How does a small protein grip a surface crowded with positive charge? The site considered here, on a putative thioesterase domain-containing protein from Zetaproteobacteria, is a helix and neighboring strands rich in arginine and lysine. These side chains have charged tips that can pair with acids, but also long hydrocarbon stems, and nonpolar residues lie among them.

Target sequence: MQTYLHEHIPITAHFGIEVVSFQNSEIRLRAPLAANINHRDTAFGGSISSIGIMAGWSIIHFTLTRLGLASRIVIQHSSTSYTAPGDADFDAVATLPDAQQWERFCAMIKRKGRARITLPSTIIIGDRVIAKHEGVFVAILNDRL

Starting binder, a 73-residue miniprotein: NSLEEEIKARIKILYKKIKKENPGLTQEELADKILDEMEDEYFDEDDDFLDEEDEKLFMIIFDLVKEYVKENQ

In silico complex, binder last:
Amino acid sequence: MQTYLHEHIPITAHFGIEVVSFQNSEIRLRAPLAANINHRDTAFGGSISSIGIMAGWSIIHFTLTRLGLASRIVIQHSSTSYTAPGDADFDAVATLPDAQQWERFCAMIKRKGRARITLPSTIIIGDRVIAKHEGVFVAILNDRL
Amino acid sequence: NSLEEEIKARIKILYKKIKKENPGLTQEELADKILDEMEDEYFDEDDDFLDEEDEKLFMIIFDLVKEYVKENQ
Repeated sequence: MQTYLHEHIPITAHFGIEVVSFQNSEIRLRAPLAANINHRDTAFGGSISSIGIMAGWSIIHFTLTRLGLASRIVIQHSSTSYTAPGDADFDAVATLPDAQQWERFCAMIKRKGRARITLPSTIIIGDRVIAKHEGVFVAILNDRL
Repeated sequence: NSLEEEIKARIKILYKKIKKENPGLTQEELADKILDEMEDEYFDEDDDFLDEEDEKLFMIIFDLVKEYVKENQ
């Protein structure tokens, strides 16, 4: 998973993004502060929003691929609310939506070749929330291309 | 509302027909066949599903089909 991200989305390697875990319908990514520091010794807001996007993107991409619904994932809308400064290495956590929402999303991809889903991700240091991200993602089934 | 009631009534008709013609289908298989018919009736053959209102209509139909099949199997 981490190698796939770095090879296919090279900026993730420059940010130093790691896959900490992917289990129980949850993905956790981590970025080092050192590679993503601003001029005031805190995390760059662009890096925070980027790892938030990547958490949402990654959980959709790897889950759909595993289900045989491999798709091109693009972001249609992204928002990040910054609630505290990032003063250490930071994680982004995304979780699949409830089973009904996920089933509808997958069914639309399978039957119509594309679907839209809104996913939140949370950016944290330890147990402290430093930002919240929301992404509207569009999945386009690869065999429709 | 009246659109939702129309959809429910159509699902009931299709359920009876398809189940009679295909005894022994699973809930998922039966729902898929009902959805095939509903999609032909409620959507154009345009494979580009770009309209947000069509997405919402699909979600309504999908939920109602799944709900009906679960409650009547």

All structures and binding verdicts here come from computation, not experiment.

At the start, the binder's second helix gathers Asp32, Leu35, Asp36 and Glu39 around target Arg111. Its third helix lays Phe58, Met59 and Phe62 along the target helix, while Glu55, Asp63 and Lys66 form salt bridges to target Arg116, Arg104 and Glu103, respectively. A loop joins the two binder helices. Each mutant is made from, and compared with, the best design so far, called the baseline. Changes are always to the binder.

The first mutant has glutamate in place of Asp47, a loop residue with no steady target contact. The prediction is essentially unchanged, and the baseline stays. Glutamate finds no lasting partner either, so lengthening this acid seems to matter little.

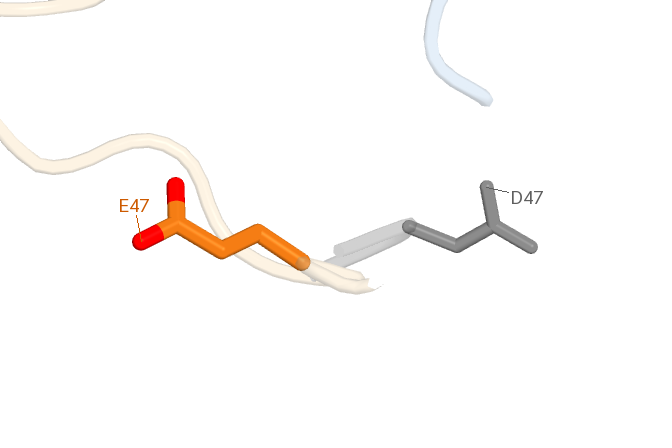
Glutamate in place of binder Asp47, with no target residue near enough to draw; close-ups show old side chains in gray, new ones in orange and target residues in blue. Throughout, dashed lines are the polar contacts of just the one model drawn; the text counts only contacts that most of the models share.

Next come tyrosine in place of Phe49, which grazes target Arg114 from the loop, and alanine in place of Phe58, which rests against target Ala107, Met108 and Arg111. This mutant is far less likely to bind, by the model, and is dropped. No reliable pose emerges. Removing the well-packed ring at 58 is the likelier cause, though the two changes are not tested separately.

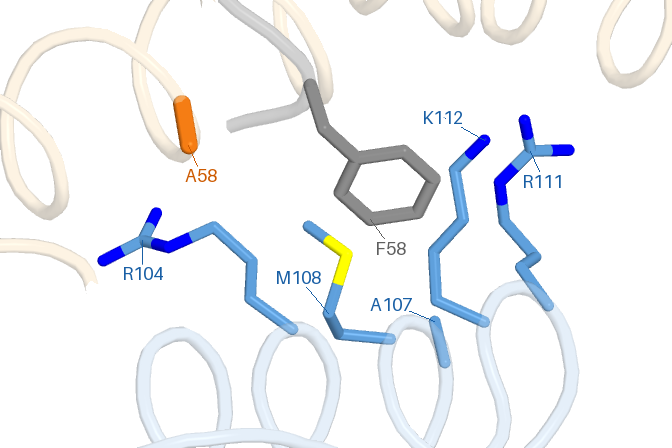
Alanine in place of binder Phe58, with target Ala107, Met108 and Arg111.

Another pair puts methionine in place of Leu35, which leans on target Arg111, and proline in place of Phe49, with its glancing contact to Arg114. The modelled interaction gets stronger, and both changes enter the baseline. Met35 still lies against Arg111, while Pro49 packs against target Lys112 and Arg114. Binder Leu50 gains contact with target Ala115 and Arg116, including a backbone hydrogen bond to the latter. Proline restricts the backbone and may settle the loop against the strand, but neither change can take sole credit.

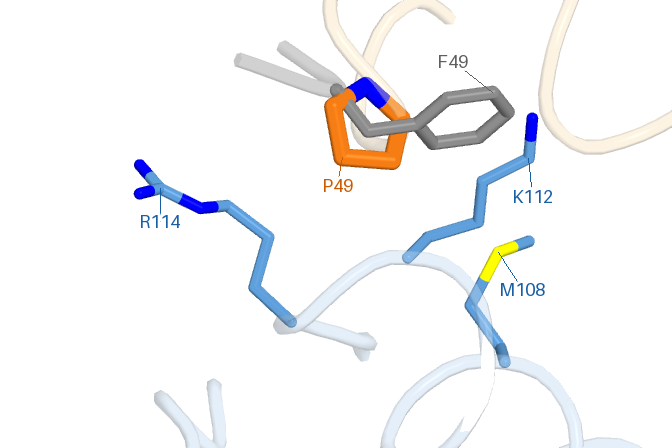
Proline in place of binder Phe49, with target Met108, Lys112 and Arg114.

Further along the loop, glutamate goes in place of Asp51, which has no lasting contact with the target. The two designs come out about level in the prediction, so aspartate remains. The longer acid also goes unpartnered, suggesting that a complementary charge needs the right position to be useful.

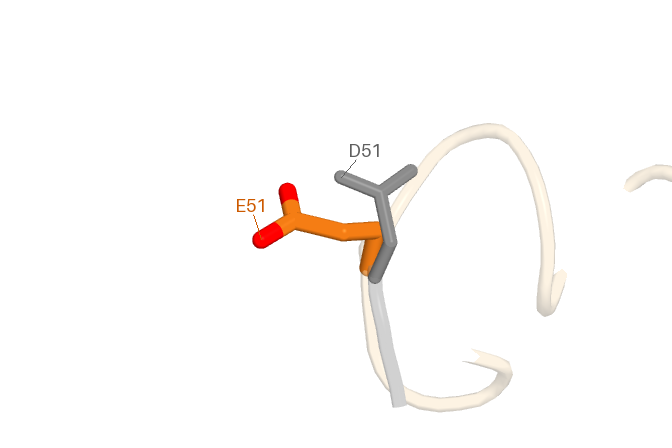
Glutamate in place of binder Asp51, with no target residue close enough to show.

Tryptophan in place of Asp32 alters a second-helix residue that forms a salt bridge with target Arg111. The mutant comes out far behind in the prediction and is discarded. The model cannot place it with confidence. A bulky, neutral ring cannot supply the charge pairing, which probably contributes to the loss.

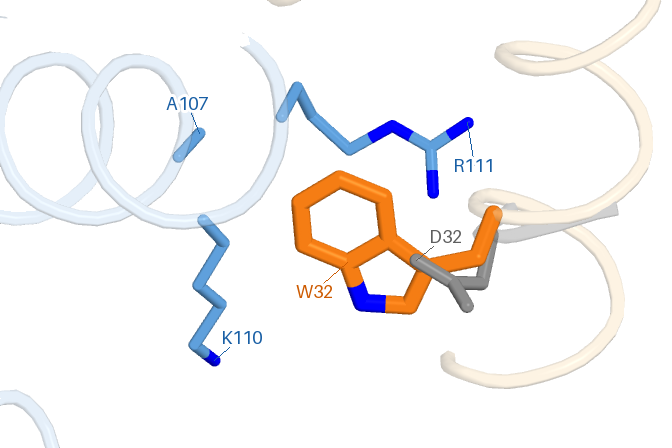
Tryptophan in place of binder Asp32, with target Ala107, Lys110 and Arg111.

The following mutant carries tryptophan in place of both Met35, which touches target Arg111, and Asp63, the third-helix partner of target Arg104. The modelled interaction gets much weaker, and neither change is kept. With no trustworthy pose to inspect, crowding at 35, a lost salt bridge at 63, or both could be responsible.

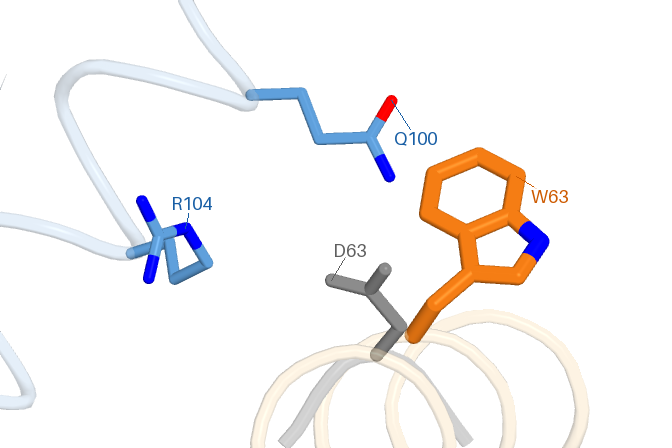
Tryptophan in place of binder Asp63, with target Gln100 and Arg104.

Back in the loop, methionine goes in place of Phe43, which only brushes target Lys112. By the model, binding is about as likely as before, and the baseline holds. Met43 does pack against Lys112, while binder Asp48 gains a salt bridge to target Arg114 and Pro49 reaches target Met108. However, binder Glu39 loses its packing on Lys112, so gains and losses may roughly cancel.

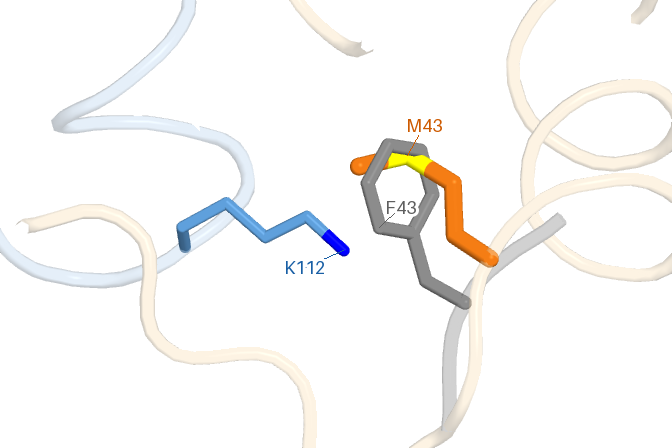
Methionine in place of binder Phe43, beside target Lys112.

On the third helix, glutamate in place of Phe62 replaces a ring that lies across target Glu103, Arg104 and Ala107. Predicted binding weakens sharply, and phenylalanine stays. No dependable pose is found. Although an acid might seem suited to Arg104, it gives up a broad nonpolar face and could be repelled by Glu103.

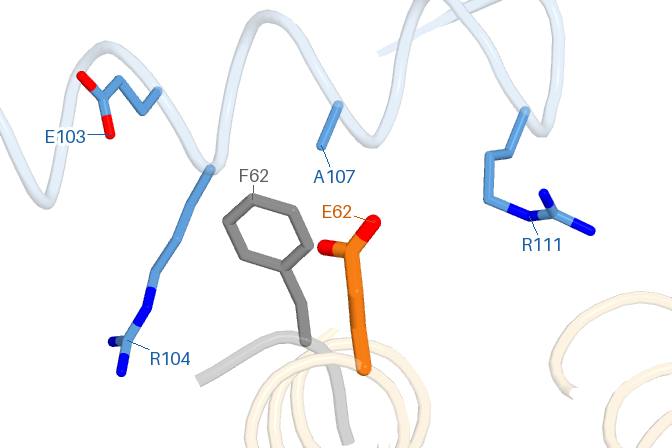
Glutamate in place of binder Phe62, with target Glu103, Arg104, Ala107 and Arg111.

The next mutant combines alanine in place of Asp32, the partner of target Arg111, with arginine in place of Leu50. That leucine nestles against target Arg114, Ala115, Arg116 and Val138, and its backbone hydrogen-bonds to Arg116. The pair falls far behind in the prediction and is set aside, with no convincing pose. Either change could hurt, since one removes a salt bridge and the other brings positive charge between two arginines.

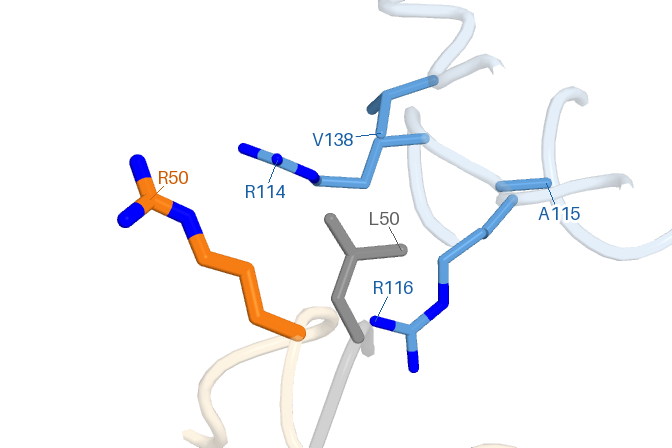
Arginine in place of binder Leu50, with target Arg114, Ala115, Arg116 and Val138.

Methionine in place of Phe62 offers a flexible, nonpolar side chain where the ring meets target Glu103, Arg104 and Ala107. The model rates this mutant much less likely to bind, so it goes no further. Its pose is uncertain. Since glutamate and methionine both fare badly, the position seems to need the size and flat shape of the ring, beyond simple hydrophobicity.

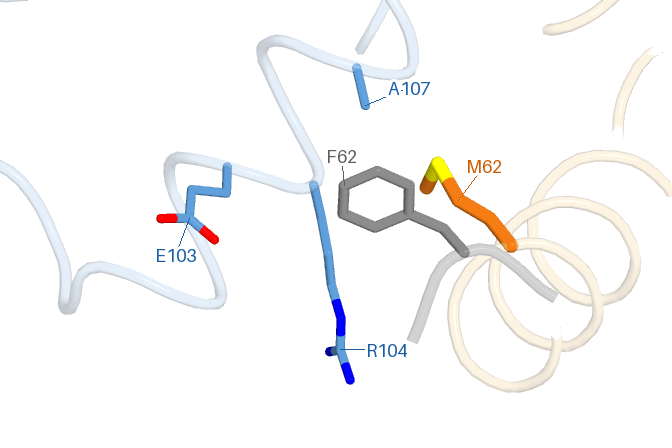
Methionine in place of binder Phe62, with target Glu103, Arg104 and Ala107.

With serine in place of Leu50, a small polar residue takes over the loop's contact with target Arg114, Ala115, Arg116 and Val138. The modelled interaction gets weaker, and leucine is retained. Serine keeps the backbone hydrogen bond to Arg116 but packs only against Arg114, and binder Glu39 and Pro49 lose their packing on target Lys112. Binder Glu52 gains a salt bridge to Arg116 and Asp63 settles against target Arg104, but these apparently cannot replace leucine's nonpolar fit.

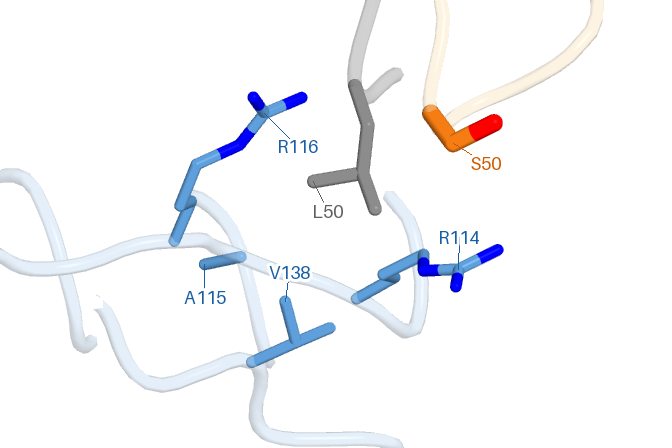
Serine in place of binder Leu50, with target Arg114, Ala115, Arg116 and Val138.

Now tyrosine goes in place of Met59, a third-helix residue that in the current baseline packs only against target Arg104. This mutant comes out ahead in the prediction and becomes the baseline. Tyr59 touches both Arg104 and Met108. Its broad ring plausibly spans the arginine's stem and the methionine better than a slender chain does.

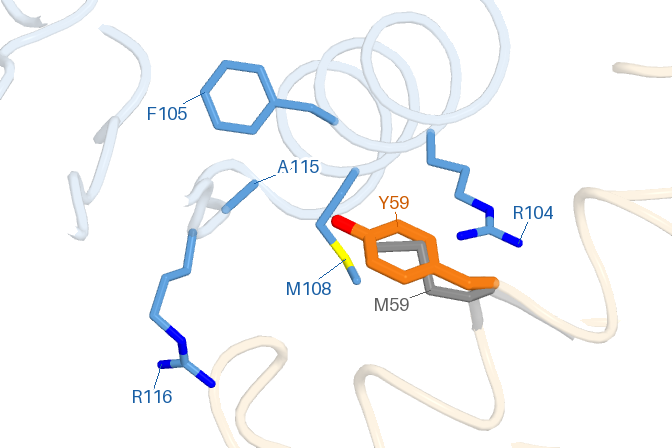
Tyrosine in place of binder Met59, with target Arg104, Phe105 and Met108.

Isoleucine in place of Glu39 changes a second-helix residue that now packs against target Arg111 and Lys112 and forms salt bridges with both. Binding becomes less likely, by the model, and the change is left out. Isoleucine only skims Lys112. Shorter and uncharged, it presumably lacks both the reach and the attraction that let glutamate serve two partners.

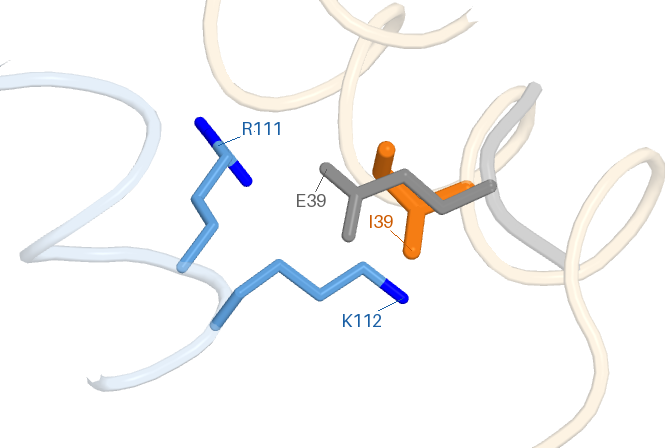
Isoleucine in place of binder Glu39, with target Arg111 and Lys112.

Isoleucine in place of Leu50 shifts a branch point in the side chain that sits against target Arg114, Ala115, Arg116 and Val138. The mutant lands behind the baseline in the prediction and is not adopted. It touches the same residues and keeps the backbone hydrogen bond, so the contacts do not explain the loss. Branching nearer the backbone may subtly spoil the fit.

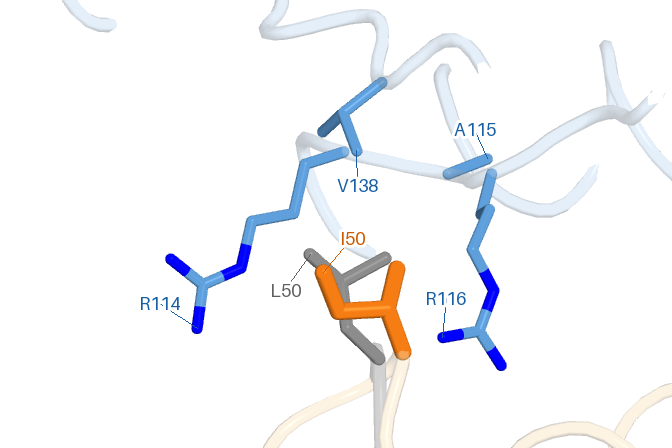
Isoleucine in place of binder Leu50, with target Arg114, Ala115, Arg116 and Val138.

A double mutant has glutamine in place of Phe58, now touching target Ala107, Met108, Arg111 and Lys112, and aspartate in place of Phe62, which covers Glu103, Arg104 and Ala107. The modelled interaction is far weaker, and both rings stay. No credible pose remains. Polar replacements likely strip away the nonpolar center of the interface, though changing 62 alone has already been enough for a large loss.

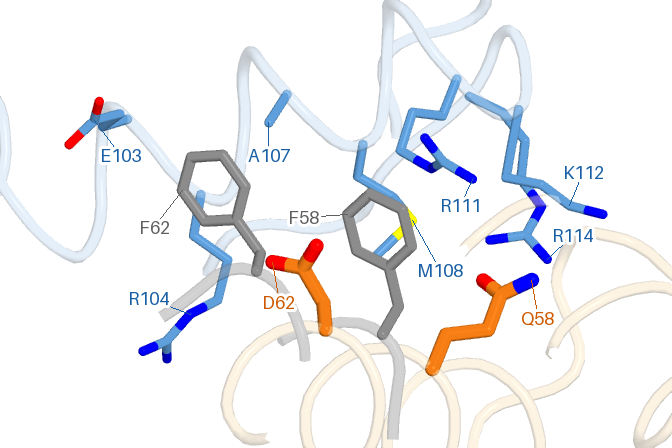
Glutamine and aspartate in place of binder Phe58 and Phe62, with target Glu103, Arg104, Ala107, Met108 and Arg111.

Asparagine in place of Asp54 removes a charge from the third helix, at a position with no steady target contact. By the model, this mutant is more likely to bind, and it takes over as the baseline. Asn54 makes no steady contact either, so the interface offers no direct explanation. Reduced repulsion among the binder's own nearby acids is one possibility.

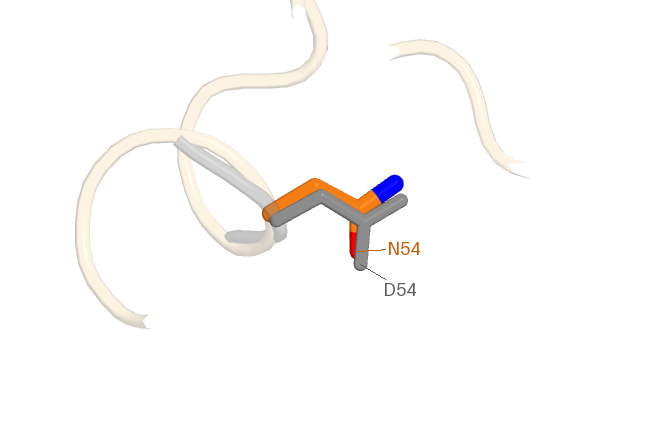
Asparagine in place of binder Asp54, with no target residue near enough to appear.

Tryptophan in place of Asp32 is tried again on this baseline, where the aspartate holds target Arg111 through a salt bridge and a backbone hydrogen bond. The mutant comes out behind in the prediction, less severely than before, and is not kept. This time it has a pose, with the ring against target Ala107 and Arg111. Both polar links are gone, as are binder Met35's packing on Arg111 and Asp63's hydrogen bond to target Gln100. On either baseline, the ring seems a poor trade for the acid.

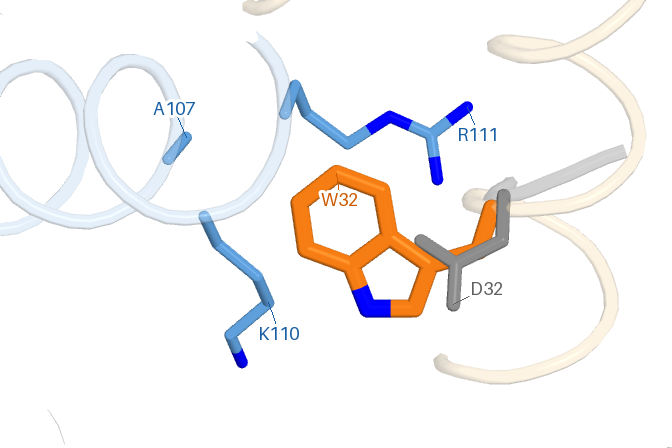
Tryptophan in place of binder Asp32 on the later baseline, with target Ala107, Lys110 and Arg111.

The best design overall carries Met35, Pro49, Asn54 and Tyr59. It is far more likely to bind than the starting design, by the model, and its interface is predicted with confidence.

Final sequence: NSLEEEIKARIKILYKKIKKENPGLTQEELADKIMDEMEDEYFDEDDDPLDEENEKLFYIIFDLVKEYVKENQ

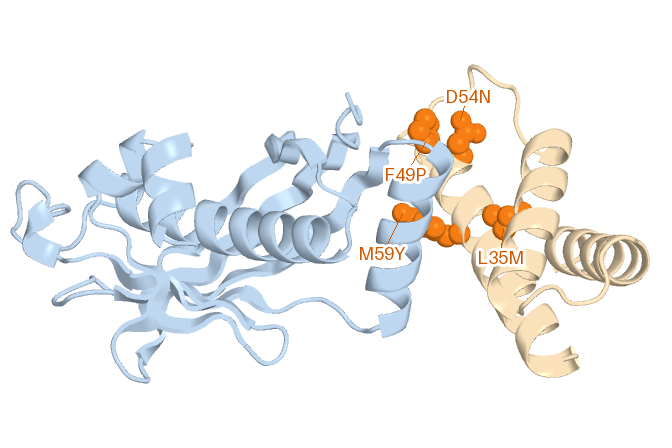
The final complex, with the target pale blue, the binder pale orange and the changed side chains as orange spheres.

For this target, the predictions favor an aromatic center surrounded by well-placed charges. Binder Phe58, Tyr59 and Phe62 cover the target helix around Arg104, Ala107 and Met108, with the clearest evidence for rings at 59 and 62. Acids at 32, 36 and 39 engage target Arg111, and Glu39 also reaches Lys112. Binder Asp48, Glu55, Asp63 and Lys66 pair with target Arg114, Arg116, Arg104 and Glu103, respectively, though none is tested alone. In the loop, the model prefers leucine at 50 against the target strand, and favors Pro49 together with the second helix's Met35. Away from direct contact, it prefers neutral asparagine to aspartate at 54.

The predictions argue against replacing the central rings with small, polar or flexible side chains, trading the acids at 32 or 39 for nonpolar ones, or exchanging Leu50 even for its isomer. Lengthening unpartnered loop acids brings no predicted gain.